The target is the ribosomal silencing factor RsfS.

Target sequence: MQGKALQEFVIDKIDDLKGQDIVTIDVQGKSSITDFMIICTGTSTRHVTSIAEHVEQESRAAGLMPLGIEGKSAADWVVVDLGDVIVHVMQEESRQLYELEKLWG

Starting nanobody, numbered sequentially along the chain: EVQLVESGGGLVQPGGSLTLSCAASGFSVSGTPMAWYRQAPGKKRELVAGVFPFDMISYMDSVKGRFTISRDNAKNSVYLQMNSLRAEDTAVYYCAARYLYGDGPVKSYWGQGTLVTVSS

Predicted structure:
């Protein structure tokens, strides 16, 4: 599963747990580490963790092994690396501070 | 206590270079997202560069190719190398991070800023 199908899968899993303000950024030609970034907002550290773990677990169950997950201890910004897609689950304040959409969009 | 301290600002001519440093204490810069901001007089603060999870590095468009952000874990510092400076780069430069200190909420931490003036 890759390309647009992977993006749709990730968005669906974020929606399962009511992740907010989902944005996809095409970083092909801008980044050497992935093709797309998907960013969403969780309303609490628990919500951020739940979304990120759901994406990770459902990707694994679908046969796409995650390459890594980072940030779960603070759960302010959790990143799931799926290779062709990197998923960013952030609390609103973290999303506003680091402005990935402005930097990559 | 968490602290960020910027240094390296100064007066430089257009086309010149400066290196800004952000020394962190109370937490490790390793694995912590870090960003540089700047604010010119009378203008809104704007994001300049960041070093993010999995060491992803990002720059605002107007500084790409001129500025380089880097992390030095041994000195617990983040740097912003600024080359080919222009008058529009004149601003107070701040480093910032979000960090979980103790068992409280995650908070945003800012340094005091370092002034960069680009003037002929």
């Amino acid at each position: 599963m890759q390309g647009k199908a992977l993006q749709e899968f990730v968005i669906d899993k974020i929606d399962d747990l009511k992740g907010q303000d989902i944005v996809t950024i095409d970083v092909q030609g801008k980044s050497s580490i992935t093709d797309f970034m998907i960013i969403c907002t969780g309303t609490s550290t628990r919500h951020v963790t739940s979304i990120a773990e759901h994406v990770e677990q459902e990707s694994r169950a679908a046969g796409l092994m995650p390459l890594g997950i980072e940030g779960k201890s603070a759960a302010d910004w959790v990143v799931v690396d799926l290779g062709d897609v990197i998923v960013h689950v952030m609390q609103e304040e973290s999303r506003q501070l680091y402005e990935l959409e402005k930097l990559w969009g | 206590e968490v602290q960020l301290v910027e240094s390296g600002g100064g007066l430089v001519q257009p086309g010149g270079s400066l290196t800004l440093s952000c020394a962190a204490s109370g937490f490790s810069v390793s694995g912590t997202p870090m960003a540089w901001y700047r604010q010119a007089p009378g203008k809104k603060r704007e994001l300049v560069a960041g070093v993010f999870p999995f060491d992803m590095i990002s720059y605002m468009d107007s500084v790409k190719g001129r500025f380089t952000i880097s992390r030095d874990n041994a000195k617990n510092s983040v740097y912003l190398q600024m080359n080919s400076l222009r008058a529009e780069d004149t601003a107070v430069y701040y480093c910032a991070a979000r960090y979980l200190y103790g068992d409280g909420p995650v908070k945003s931490y800012w340094g005091q800023g370092t002034l960069v003036t680009v003037s002929s």

Every structure and ranking here reflects how a prediction model sees the interface, and none is a laboratory measurement.

## Mutant 1: p.Leu100Pro

The CDR3 mutation p.Leu100Pro ranks better than the starting design and becomes the reference, the design that later mutants build on and are compared with. The binder's Leu100 rests against target Ala74, whereas proline has no consistent partner here. The contacts do not explain the gain, though proline may help by stiffening the loop.

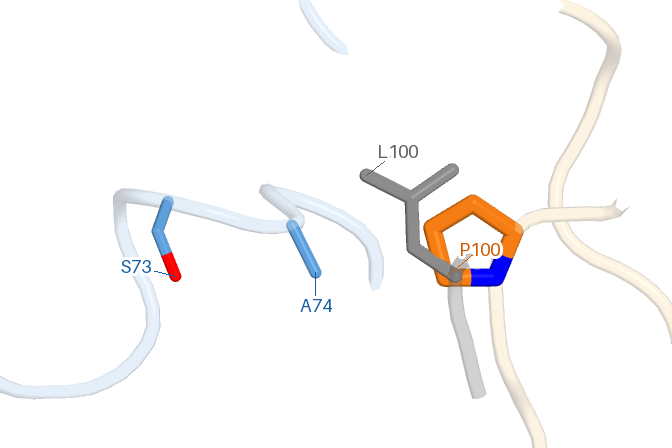
The p.Leu100Pro site, with the old side chain gray, the new one orange, and target Ser73 and Ala74 blue. Each close-up shows one of several predicted models, with close polar atoms joined by dashes; some don't hold up in repeat predictions, and the text doesn't count them.

## Mutant 2: p.Ser58Gly

Adding p.Ser58Gly in CDR2 also ranks better, and the mutation joins the reference. Serine lies against target Leu103 and Trp104 and hydrogen-bonds to the latter, while glycine only grazes them. However, binder Phe52 now reaches target Trp104, Met56 meets target His88, and Tyr37 hydrogen-bonds to target Glu99. Removing a side chain may let its neighbors settle closer.

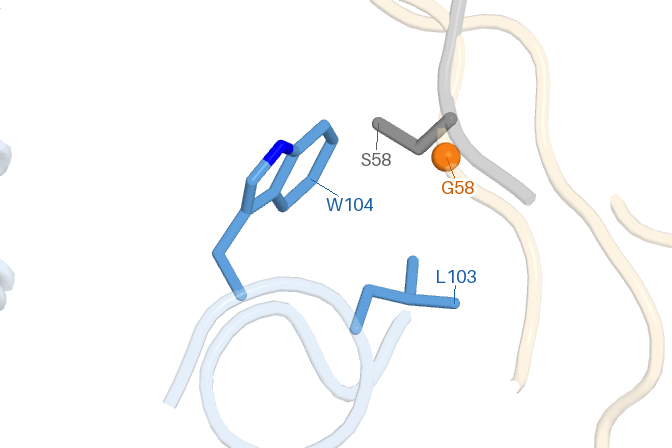
The p.Ser58Gly site beside target Leu103 and Trp104.

## Mutant 3: p.Arg98Lys and p.Ser108Lys

Together, the CDR3 mutations p.Arg98Lys and p.Ser108Lys rank far worse than the reference. Binder Arg98 forms a salt bridge with target Asp76 and lies along Glu93, Ser94, Leu97 and Tyr98. Its replacement hydrogen-bonds to Ser94 but loses both acidic partners. Binder Lys108 gains contact with Leu97, while hydrogen bonds to target Glu70 and Glu99 disappear elsewhere. This pair alone cannot show which mutation is responsible.

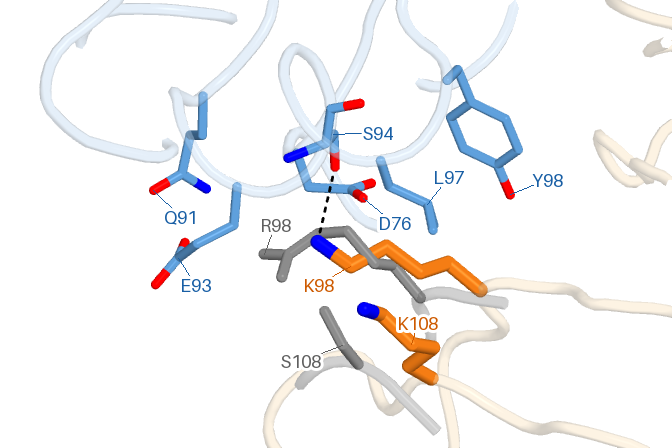
The p.Arg98Lys and p.Ser108Lys sites with target Asp76, Glu93, Ser94, Leu97 and Tyr98.

## Mutant 4: p.Phe52Leu

With p.Phe52Leu in CDR2, the design ranks worse. The phenylalanine ring spans a hydrophobic patch of target Trp77, Tyr98, Leu100, Leu103 and Trp104. Leucine is also nonpolar but misses Tyr98 and Leu103, which suggests that it is too small to cover the patch.

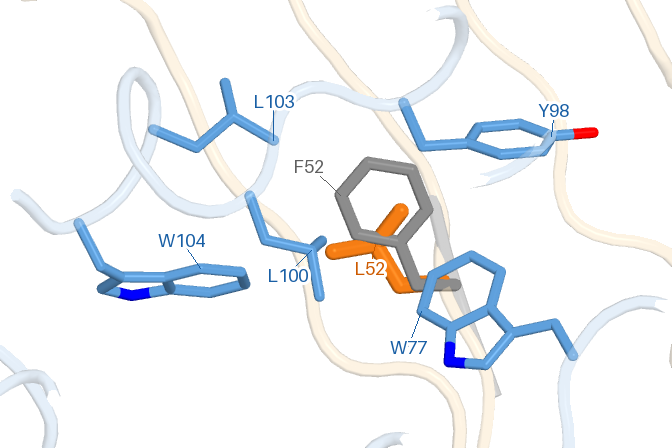
The p.Phe52Leu site among target Trp77, Tyr98, Leu100, Leu103 and Trp104.

## Mutant 5: p.Pro53Tyr and p.Ala97Lys

Combining p.Pro53Tyr in CDR2 with p.Ala97Lys in CDR3 ranks worse. Tyrosine keeps proline's contacts with target Trp77 and Val79 and adds Glu70 and Gly71, while lysine only brushes target Tyr98. Elsewhere, binder Pro33, Tyr37 and Phe54 lose their hydrogen bonds to target Tyr98, Glu99 and Glu70, respectively. Either larger side chain could be nudging the binder out of position.

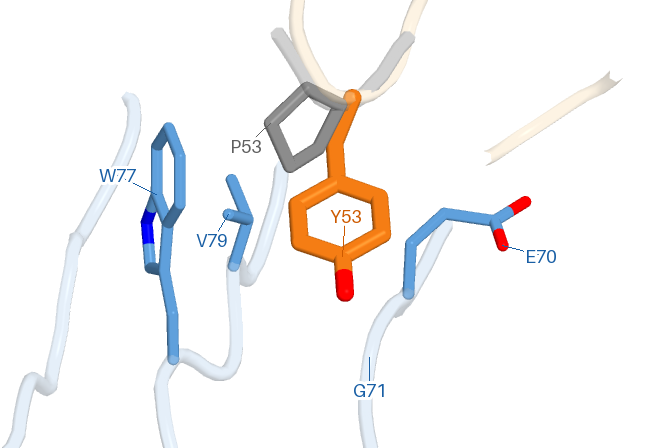
The p.Pro53Tyr site with target Glu70, Gly71, Trp77 and Val79.

## Mutant 6: p.Gly58Tyr and p.Arg98Asn

The mutant carrying p.Gly58Tyr in CDR2 and p.Arg98Asn in CDR3 ranks far worse. It cannot be placed reliably on the target, so there are no new contacts to read. Tyrosine might crowd target Leu103 and Trp104, and the short, neutral asparagine cannot reproduce arginine's salt bridge to target Asp76.

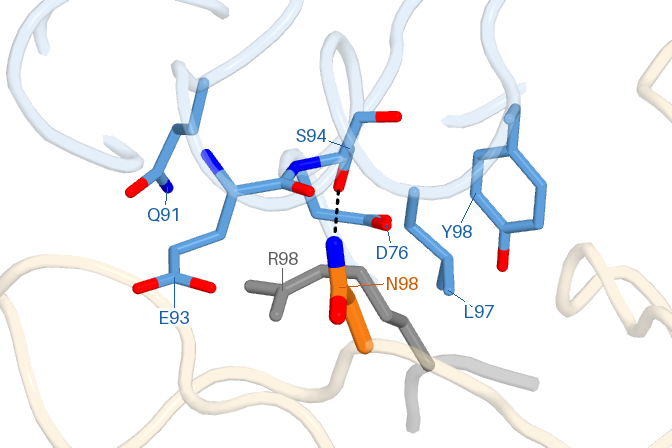
The p.Arg98Asn site with target Asp76, Glu93, Leu97 and Tyr98.

## Mutant 7: p.Arg98Lys

On its own, p.Arg98Lys ranks far worse, and the binder's placement is again uncertain. The swap is therefore costly even without p.Ser108Lys. Lysine preserves the positive charge, but its compact amino group may be a poor substitute for arginine's flat guanidinium, which can offer target Asp76 several hydrogen-bond donors in one plane.

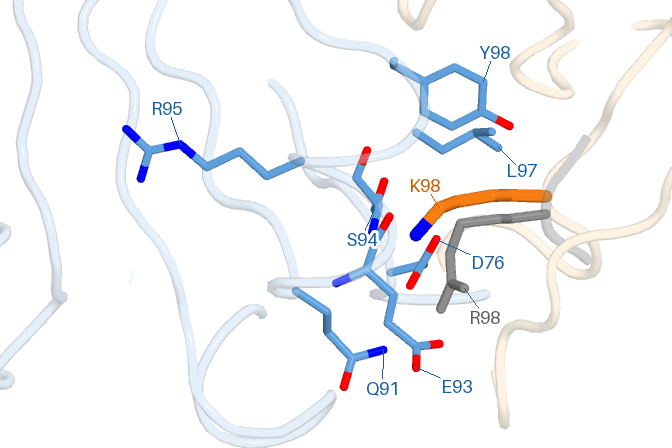
The p.Arg98Lys mutant laid onto the reference pose, near target Asp76, Glu93, Ser94 and Tyr98.

## Mutant 8: p.Phe54Leu and p.Arg98His

Pairing p.Phe54Leu in CDR2 with p.Arg98His in CDR3 gives a design that ranks far worse. Leucine retains target Val79 and Asp81 and adds Ile86, but loses Gly68, Ile69 and Glu70. Histidine hydrogen-bonds to target Asp76 and Tyr98 and meets Trp77, yet lacks the salt bridge and arginine's reach to Glu93, Ser94 and Leu97. Since both sites change, neither can take the blame alone.

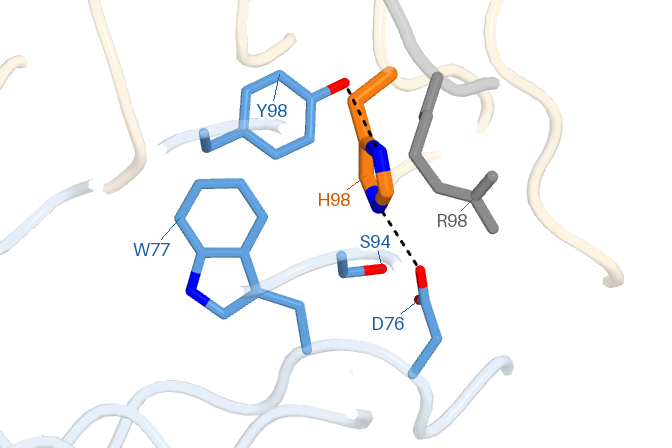
The p.Arg98His site, with the old binder laid onto the new pose, near target Asp76, Trp77, Ser94 and Tyr98.

## Mutant 9: p.Phe52Trp

The CDR2 mutation p.Phe52Trp ranks far worse. Tryptophan touches the same hydrophobic patch as phenylalanine, but binder Met56 loses target Trp104, and framework Met60 loses target Lys102 and Leu103. The larger ring may prop these neighbors away. Taken with the leucine result, this suggests a site with a narrow tolerance for size.

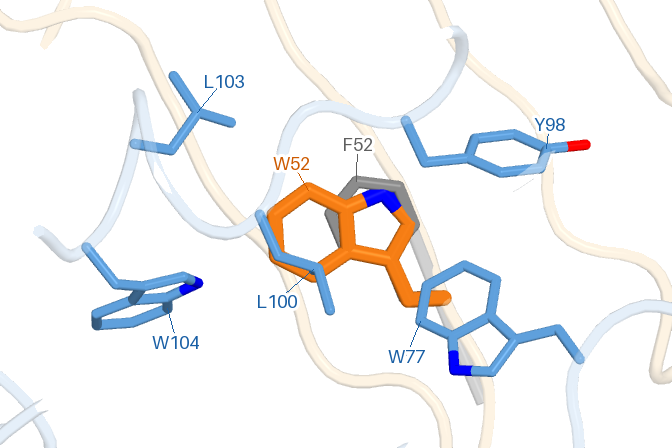
The p.Phe52Trp site among target Trp77, Tyr98, Leu100, Leu103 and Trp104.

## Mutant 10: p.Val106His

With p.Val106His in CDR3, the design ranks about the same, and the reference keeps valine. Both side chains lie against target Asp76. Histidine also reaches target Ala74, while binder Pro100 loses a contact there that it makes only in some predictions. The gain and loss may cancel.

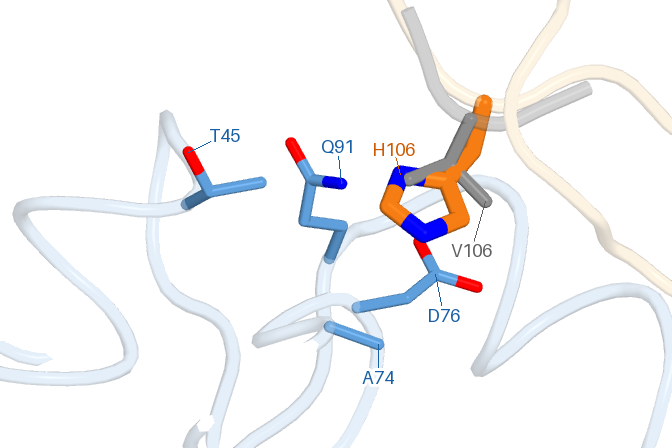
The p.Val106His site with target Thr45, Ala74, Asp76 and Gln91.

## Mutant 11: p.Pro33Met

In CDR1, p.Pro33Met ranks far worse. Proline nestles against target Trp77 and Tyr98, and its backbone hydrogen-bonds to Tyr98. The mutant yields no trustworthy arrangement of the complex, so the cause is unclear. A long, flexible methionine may fit poorly where a compact ring holds the backbone in place.

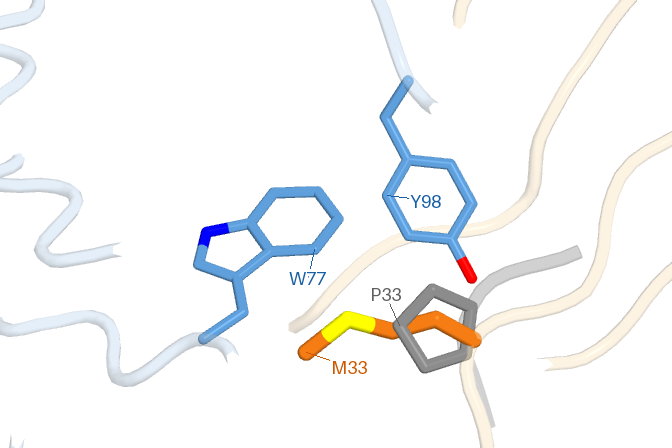
The p.Pro33Met site beside target Trp77 and Tyr98.

## Mutant 12: p.Arg98Met

The p.Arg98Met mutant ranks worse. Methionine preserves this CDR3 position's contacts with target Glu93, Ser94, Leu97 and Tyr98, including the backbone hydrogen bond, but loses Asp76. The penalty is smaller than with lysine, suggesting that fit along the target helix matters as well as the salt bridge.

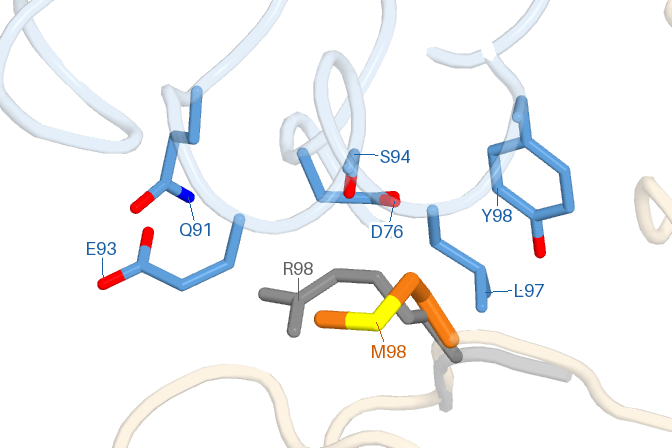
The p.Arg98Met site with target Asp76, Glu93, Ser94, Leu97 and Tyr98.

## Mutant 13: p.Ala35Leu

Introducing p.Ala35Leu in CDR1 makes the design rank far worse. Alanine touches target Tyr98, and leucine adds Leu97. Meanwhile, binder Phe54, Met56 and Ala96 lose target Ile69, His88 and Leu97, respectively. Such scattered losses suggest that extra bulk here shifts the whole interface.

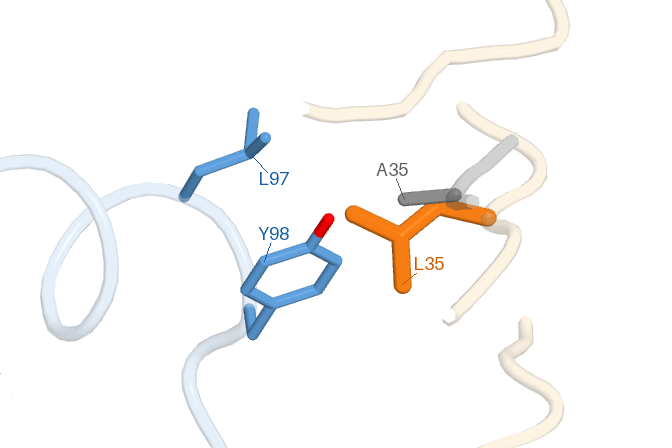
The p.Ala35Leu site beside target Leu97 and Tyr98.

## Mutant 14: p.Ala97Phe

The CDR3 mutation p.Ala97Phe ranks worse. Like alanine, phenylalanine only skims target Leu97 and Tyr98, so its effect is probably indirect. Binder Arg98 gains a hydrogen bond to target Ser94 but loses its packing against Asp76. Binder Tyr37 also loses its hydrogen bond to target Glu99, and Ala96 parts from target Leu97.

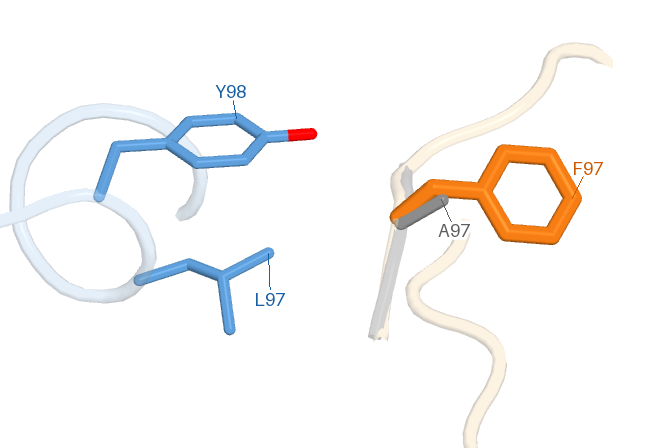
The p.Ala97Phe site near target Leu97 and Tyr98.

## Mutant 15: p.Phe52Pro and p.Ile57Leu

The CDR2 pair p.Phe52Pro and p.Ile57Leu ranks far worse. Of the target's hydrophobic patch, proline retains only Trp77, while either residue at binder position 57 hardly reaches target Trp104. Binder Phe54 gains target His88 but loses Gly68, Ile69 and its hydrogen bond to Glu70. Uncovering the patch is a plausible cause, though the two mutations are not separated.

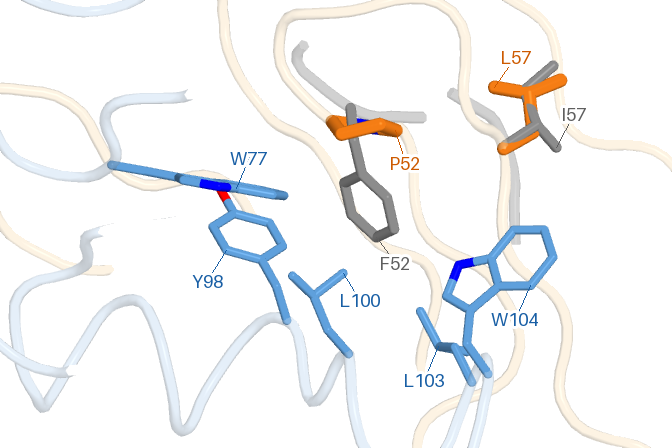
The p.Phe52Pro and p.Ile57Leu sites with target Trp77, Tyr98, Leu100, Leu103 and Trp104.

## Mutant 16: p.Phe54Leu and p.Val106Pro

Combining p.Phe54Leu in CDR2 with p.Val106Pro in CDR3 ranks better, and both join the reference. Leucine trades target Gly68 and Ile69 for Ile86, keeping Val79, Asp81 and the backbone hydrogen bond to Glu70. Proline keeps valine's contact with target Asp76 and adds Thr45. Neither can be credited alone, but the result suggests that histidine is the main liability in mutant 8.

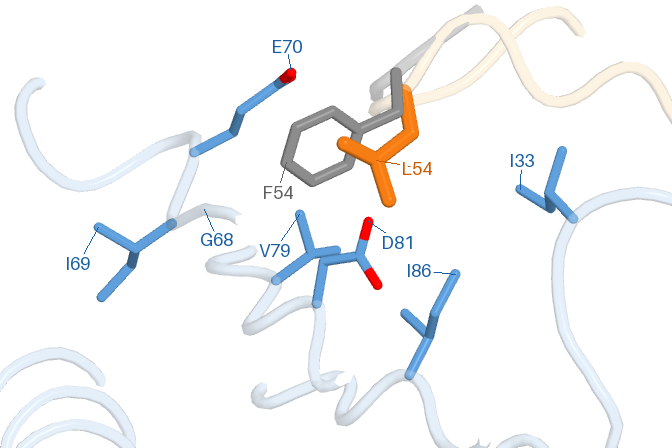
The p.Phe54Leu site with target Gly68, Ile69, Glu70, Val79, Asp81 and Ile86.

## Mutant 17: p.Pro53Val and p.Arg98Phe

Against the updated reference, p.Pro53Val in CDR2 with p.Arg98Phe in CDR3 ranks far worse. Valine still meets target Trp77 and Val79, and phenylalanine touches the same residues as arginine but cannot form the salt bridge. Hydrogen bonds to target Glu70 and Glu99 also vanish elsewhere. These polar losses may explain the drop, and either mutation could contribute.

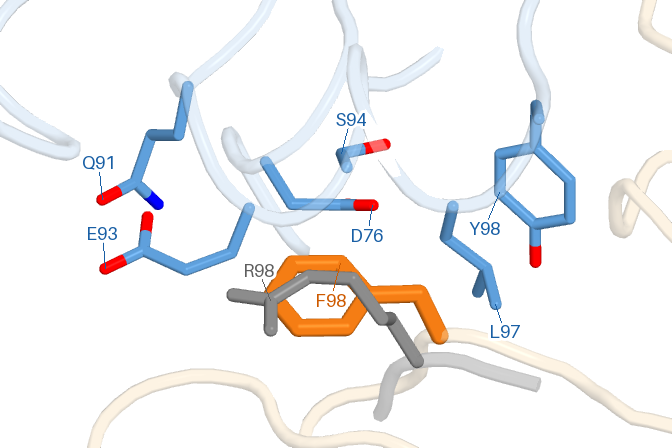
The p.Arg98Phe site with target Asp76, Glu93, Ser94, Leu97 and Tyr98.

## The resulting design

Mutant 16 is the best of the series, carrying p.Phe54Leu, p.Ser58Gly, p.Leu100Pro and p.Val106Pro. It ranks far better than the start, and its interface is predicted with confidence.

Its sequence: EVQLVESGGGLVQPGGSLTLSCAASGFSVSGTPMAWYRQAPGKKRELVAGVFPLDMIGYMDSVKGRFTISRDNAKNSVYLQMNSLRAEDTAVYYCAARYPYGDGPPKSYWGQGTLVTVSS

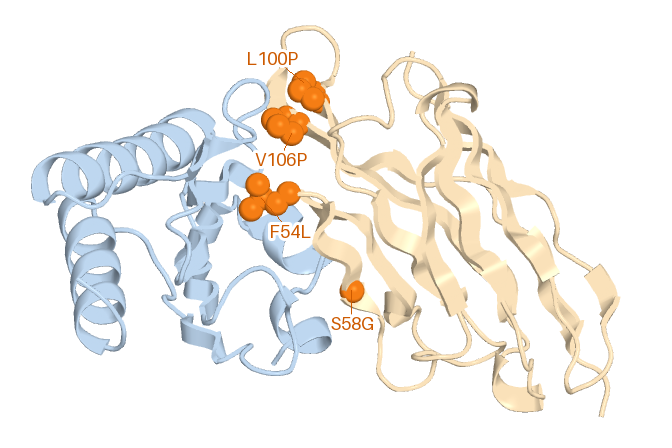
The whole final complex, with the target pale blue, the binder pale orange and side chains that differ from the start as orange spheres.

## What RsfS wants from a binder

The predictions favor a close fit around target Trp77 and Tyr98. Binder Pro33 and Ala35 supply compact side chains there, and Phe52 covers the patch extending to target Trp104 better than leucine or tryptophan does. At binder position 98 they favor arginine, which both lies along the target helix and pairs with Asp76. In the framework, Tyr37 hydrogen-bonds to target Leu97 and Glu99, with Leu47, Met60 and Trp110 adding packing, although no mutant tests these positions.

Around this core, the predictions favor glycine at binder position 58 and proline at 100, along with Leu54 and Pro106 as a pair. They argue against added bulk at binder positions 33, 35 and 97, against resizing Phe52, and against replacing Arg98, even with lysine. Keeping Pro53 is prudent, though it changes only in double mutants. Above all, they disfavor a larger side chain that gains a local contact at the expense of its neighbors' packing and hydrogen bonds.